Editing an antibody against a PqqD family protein

The target is a PqqD family protein from a Calditrichota bacterium, or possibly one domain of it. The binding site spans helices and neighboring loops, and is rich in acidic side chains, with some arginines and hydrophobic residues among them.

Target sequence: MHYNLDRLKNFVISDTGFIFDPSTGEILNTNEVGCDILRCLQEGITDIDDIKQRILEKYDVDERTADKDIREFIPVLINLGLISMEDS

The binder is an antibody Fv, and its starting sequences are: VH: EVQLVESGGGLVQPKGSLKLSCAASGFSFGNDSMNWVRQAPGKGLEWVARITGEDDGGVTYYADSVKDRFTISRDDSQSMLYLQMNNLKTEDTAMYYCVRNTFKYWGQGTSVTVSS VL: DIQMTQSPASLSASVGETVTITCRASGNLNNKVAWFQQKQGKSPQLLVYNAKYLSDGVPSRFSGSGSGTQYSLKINSLQPEDFGSYYCQHRADNTRTFGGGTKLEIK

Heavy and light chain residues carry the prefixes H: and L:, and target residues have none. Numbering runs sequentially along each chain rather than following an antibody scheme. All structures, gains, losses and ties here are computational estimates, not measurements. Each mutant is made from, and compared with, the incumbent, meaning the best design so far.

What happens with L:Y49N, in the light chain framework beside CDR-L2? Result: predicted affinity is far lower. The tyrosine lies against Q53, R54 and E57, whereas the asparagine mutant cannot be placed on the target with confidence. A broad ring can cover several long polar side chains at once, and asparagine is probably too small to do so.

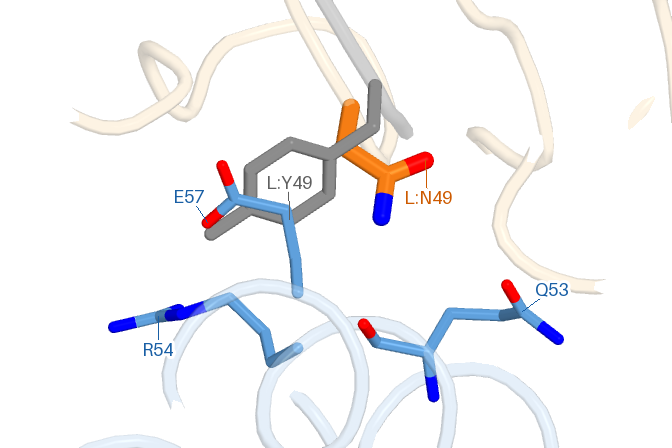
L:Y49N beside Q53, R54 and E57, with the old side chain in gray, the new one in orange and target residues in blue. Dashes in these pictures mark polar contacts in a single prediction; the text follows the consensus of the predictions, so the two can differ.

How does L:R91M, in CDR-L3, compare? Result: it ranks far worse. The arginine forms a salt bridge with D50 and rests against Q53. Methionine is also long and flexible but has no charge, and the mutant has no reliable modelled pose. The likely lesson is that this acidic patch needs a positive partner.

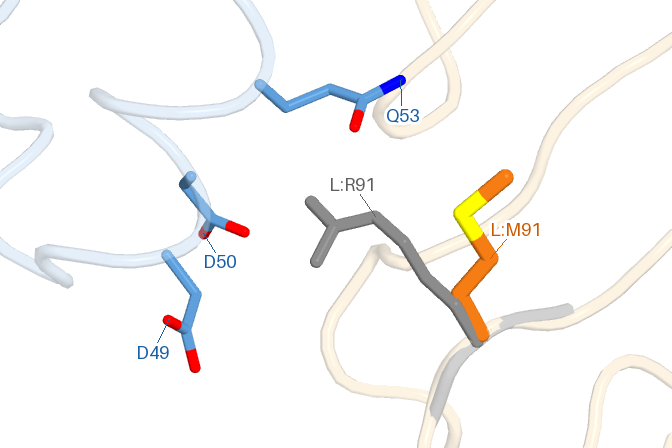
L:R91M with target residues D49, D50 and Q53.

What does H:N31D do in CDR-H1? Result: the mutant is expected to be a weaker binder. The asparagine hydrogen bonds to D62, touches D62 and R64, and makes a backbone-to-backbone hydrogen bond with R64. The mutant's pose is uncertain, but aspartate keeps nearly the same shape while adding a negative charge, so repulsion from D62 is a plausible cause.

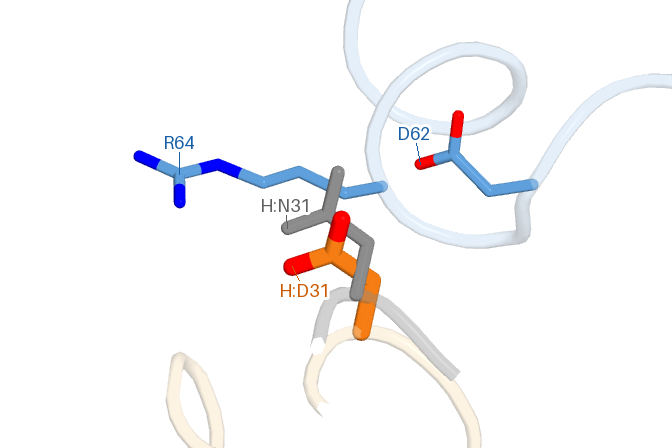
H:N31D with target residues D62 and R64.

What about L:S55A, in CDR-L2? Result: it ranks better and becomes the incumbent. The serine hydrogen bonds to E57, while alanine makes no consistent contact. Nearby, L:L46 comes to rest against E57, and H:K104 loses its salt bridge to that residue. H:T102 leaves Q53, and H:D32 is no longer close to the like charge of D62. Relief of that repulsion may help, but the contacts give no clear explanation.

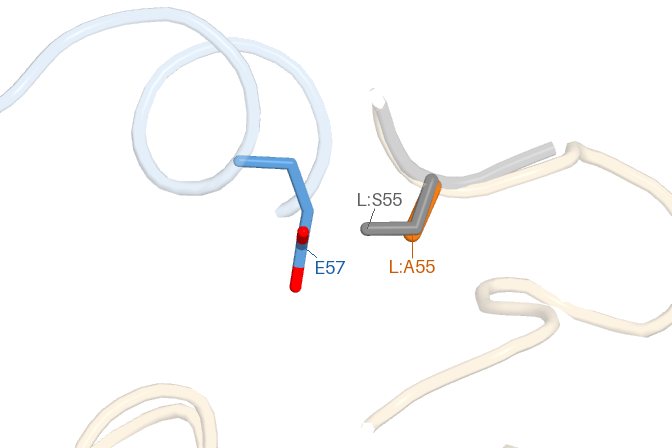
L:S55A with target residue E57.

How does H:G53Y fare in CDR-H2? Result: predicted affinity is higher, and this mutant takes over as incumbent. Glycine offers the target no lasting contact, whereas tyrosine lies along E63 and R64 and hydrogen bonds to D67. Elsewhere, H:N31 gains a backbone hydrogen bond with E63 and H:T102 returns to Q53, though H:R100 loses its salt bridge with D60. The ring probably helps by filling unused space against the target.

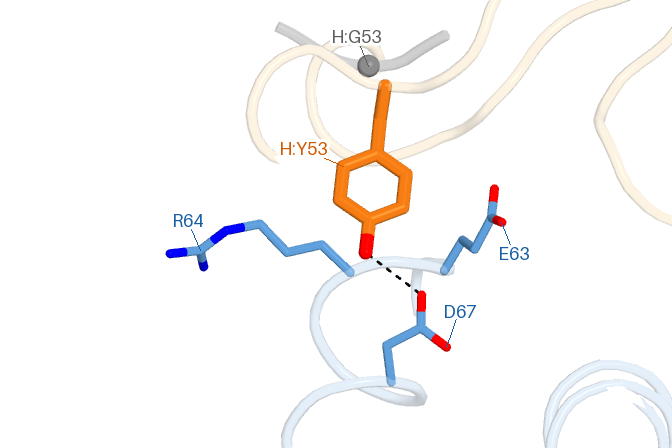
H:G53Y with target residues E63, R64 and D67.

What is the effect of H:N101I, in CDR-H3? Result: the ranking is about the same, so the incumbent stays. Asparagine touches E63 and hydrogen bonds to it. Isoleucine gives up the bond, keeps the touch and also reaches L56, while H:T102 slips off Q53. The new hydrophobic contact may roughly offset what is lost.

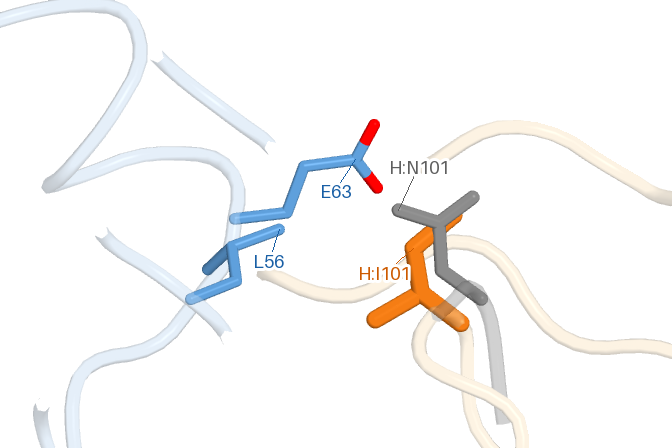
H:N101I with target residues L56 and E63.

Back in CDR-H1, what does H:N31Q do? Result: it is predicted to be tolerated, without a gain, and is not kept. Like asparagine in the incumbent, glutamine sits against D62 and R64 and makes backbone hydrogen bonds with E63 and R64. A longer neutral amide fits, which supports charge as the problem with aspartate here.

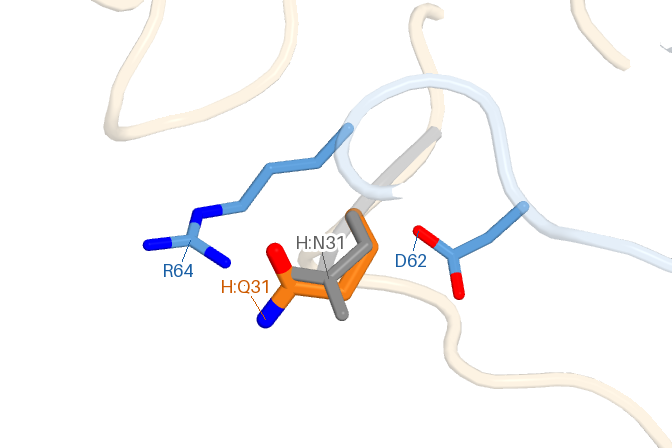
H:N31Q with target residues D62 and R64.

Where does H:T102I, in CDR-H3, leave the design? Result: the mutant is expected to be a stronger binder and is the new incumbent. Threonine touches Q53 and L56, and isoleucine extends that footprint to E57. L:A55 now meets E57 too and L:R91 gains a hydrogen bond to Q53, although H:N101 lets go of E63. Isoleucine keeps threonine's branched shape but is larger and nonpolar, which likely suits L56 and the hydrocarbon stems of its neighbors.

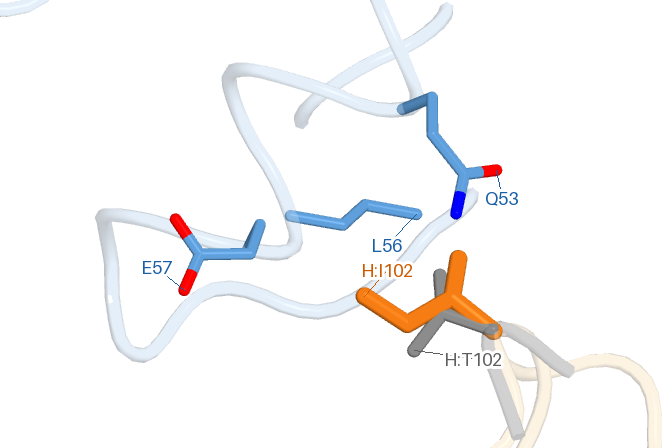
H:T102I with target residues Q53, L56 and E57.

What happens when H:Y53F removes the hydroxyl from the CDR-H2 tyrosine? Result: predicted affinity is essentially unchanged, and tyrosine stays. Phenylalanine covers E63 and R64 as before but cannot hydrogen bond to D67. This suggests that the advantage over glycine comes mainly from the ring.

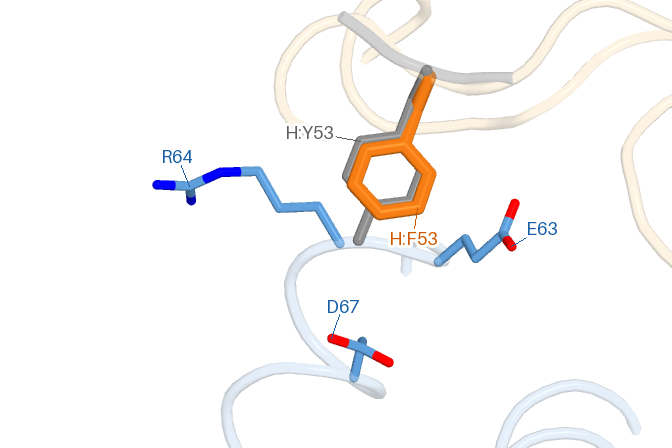
H:Y53F with target residues E63, R64 and D67.

What about the charge reversal H:E54K, one position along? Result: it ranks level with the incumbent and is not carried forward. Neither glutamate nor lysine holds a contact with the target, although H:K104 regains its salt bridge with E57. Even against an acidic site, positive charge seems to add little where it has no partner.

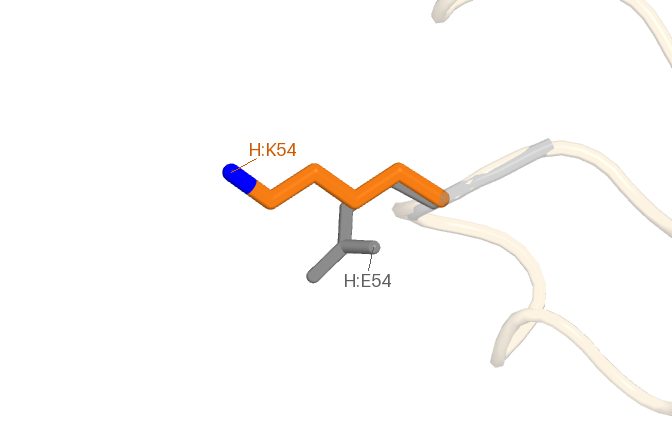
H:E54K, with no target residue near enough to be drawn.

How does L:K32Y, in CDR-L1, compare? Result: the edit is predicted to be severely damaging. Lysine forms salt bridges with D47 and D50, while tyrosine only hydrogen bonds to D47 and leans on D50. L:R91 also loses its salt bridge with D50, L:N50 stops resting against that residue, and L:A55 leaves E57. A neutral ring apparently cannot replace the charge among these aspartates, and the surrounding contacts suffer with it.

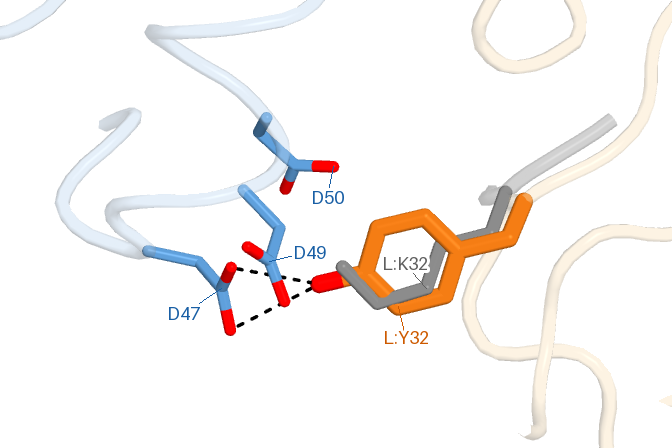
L:K32Y with target residues D47, D49 and D50.

What does H:S33G do in CDR-H1? Result: the ranking barely moves, and serine is retained. Serine hydrogen bonds to E63 through both its side chain and its backbone. Glycine keeps the backbone bond, and H:K104 again pairs with E57. The hydroxyl looks dispensable, perhaps because water can bond to the glutamate about as well.

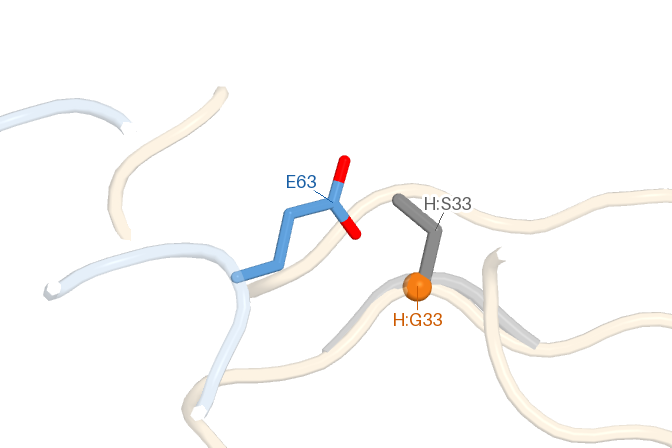
H:S33G with target residue E63.

How does H:D55E fare in CDR-H2? Result: predicted affinity holds steady, so the incumbent stands. Aspartate and glutamate both lie against R64 and form a salt bridge with it. The flexible arginine can presumably accommodate either length.

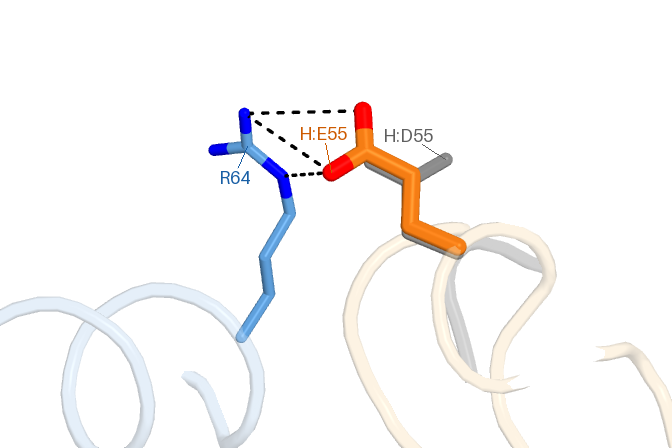
H:D55E with target residue R64.

What is the effect of putting an aromatic ring in CDR-H1 with H:S33Y? Result: it is predicted to be neutral and is not adopted. Tyrosine rests against E63 in place of serine's hydrogen bonds, and H:Y53 loses its bond to D67. The added surface contact may simply balance the lost polar ones.

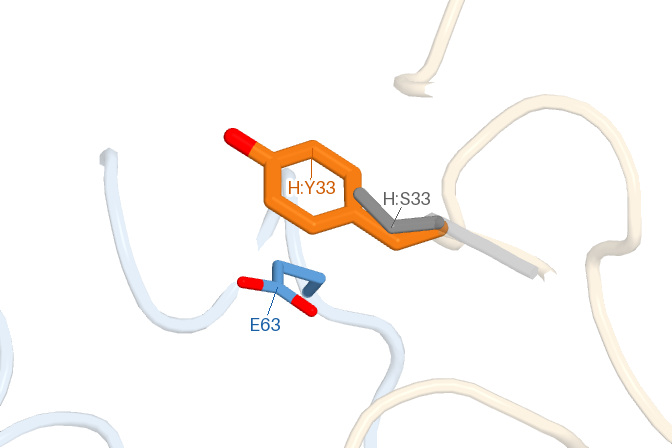
H:S33Y with target residue E63.

And what about an aliphatic side chain there, with H:S33L? Result: it ranks about the same, leaving the incumbent in place. Leucine also trades the hydrogen bonds for contact with E63. H:Y53 loses E63 and D67, and H:D55 fits less closely against R64, while new hydrogen bonds join H:N31 to R64, H:R100 to the V61 backbone and H:N101 to E63. The loops appear able to adjust to very different residues here at little net cost.

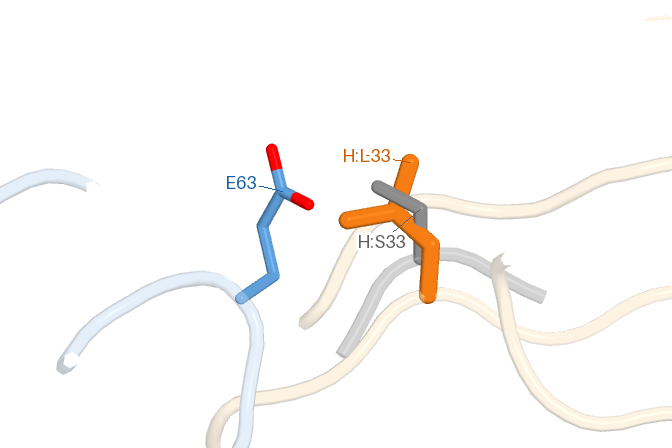
H:S33L with target residue E63.

What happens with L:Y49K, back in the light chain framework? Result: predicted affinity is lower. Lysine keeps the tyrosine's contacts with R54 and E57 and adds a salt bridge to E57, but misses Q53. L:N50 no longer rests against Q53, and L:R91 loses its hydrogen bond there. L:K32 and L:R91 gain salt bridges with D49, while L:D56 ends up near the like charge of E57. The new ion pairs do not compensate, which, together with the asparagine mutant, suggests that the ring's broad coverage is what matters.

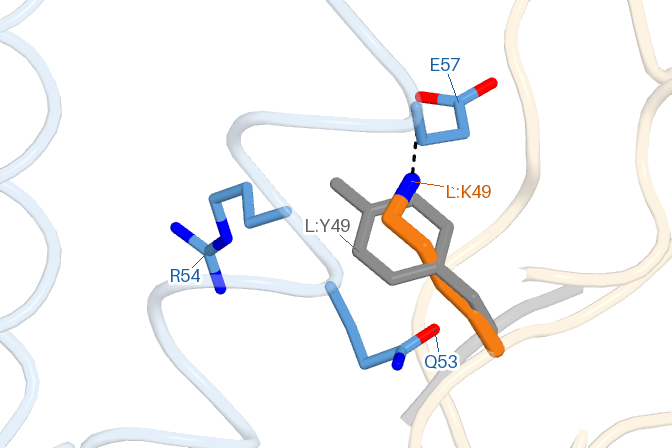
L:Y49K with target residues Q53, R54 and E57.

How does H:D55W, in CDR-H2, compare? Result: it is predicted to be tolerated but no better, and is not kept. Tryptophan stays against R64 without the aspartate's salt bridge. Either that bridge contributes little or an aromatic face beside the arginine makes up for it.

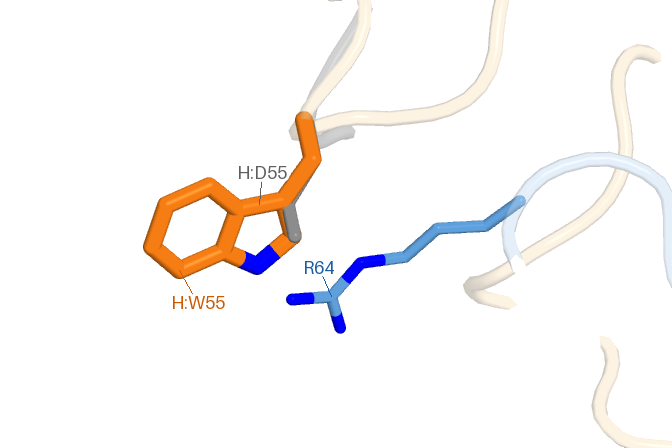
H:D55W with target residue R64.

The best design overall carries L:S55A/H:G53Y/H:T102I. It ranks far better than the starting antibody, though its predicted interface is only moderately confident and real binding remains unknown.

Final sequences: VH: EVQLVESGGGLVQPKGSLKLSCAASGFSFGNDSMNWVRQAPGKGLEWVARITYEDDGGVTYYADSVKDRFTISRDDSQSMLYLQMNNLKTEDTAMYYCVRNIFKYWGQGTSVTVSS VL: DIQMTQSPASLSASVGETVTITCRASGNLNNKVAWFQQKQGKSPQLLVYNAKYLADGVPSRFSGSGSGTQYSLKINSLQPEDFGSYYCQHRADNTRTFGGGTKLEIK

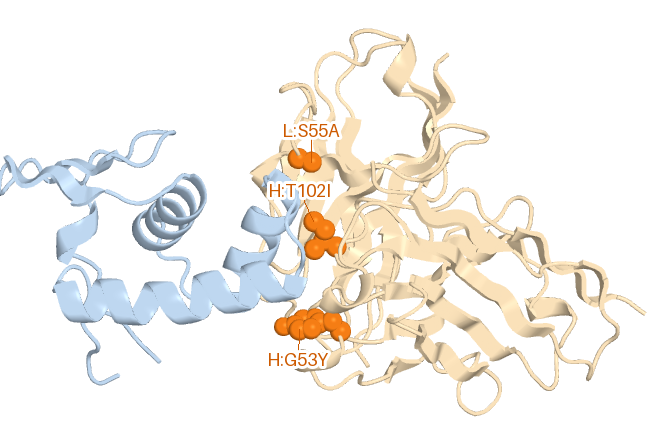
The final complex, with the target in pale blue, the binder in pale orange and the side chains that differ from the start as orange spheres.

So what does this target want from a binder? The predictions favor positive side chains at L:32 and L:91, where lysine meets D47 and D50 and arginine meets D50. Along Q53, R54, L56 and E57 they favor broad coverage, from tyrosine at L:49 and the branched, nonpolar isoleucine at H:102, with alanine preferred to serine at L:55. Around D62, E63 and R64 they favor a neutral amide at H:31 and an aromatic ring at H:53, whose hydroxyl is optional. H:33, H:54, H:55 and H:101 accept the substitutions tried without a predicted gain.

The predictions argue against neutralizing L:32 or L:91, swapping the L:49 ring for a small polar or charged side chain, and placing an acid at H:31 beside D62. They also caution against judging an edit by hydrogen bonds and salt bridges alone. Charge appears to matter most at the D47 and D50 patch, while elsewhere a side chain that covers the surface well tends to be the better choice.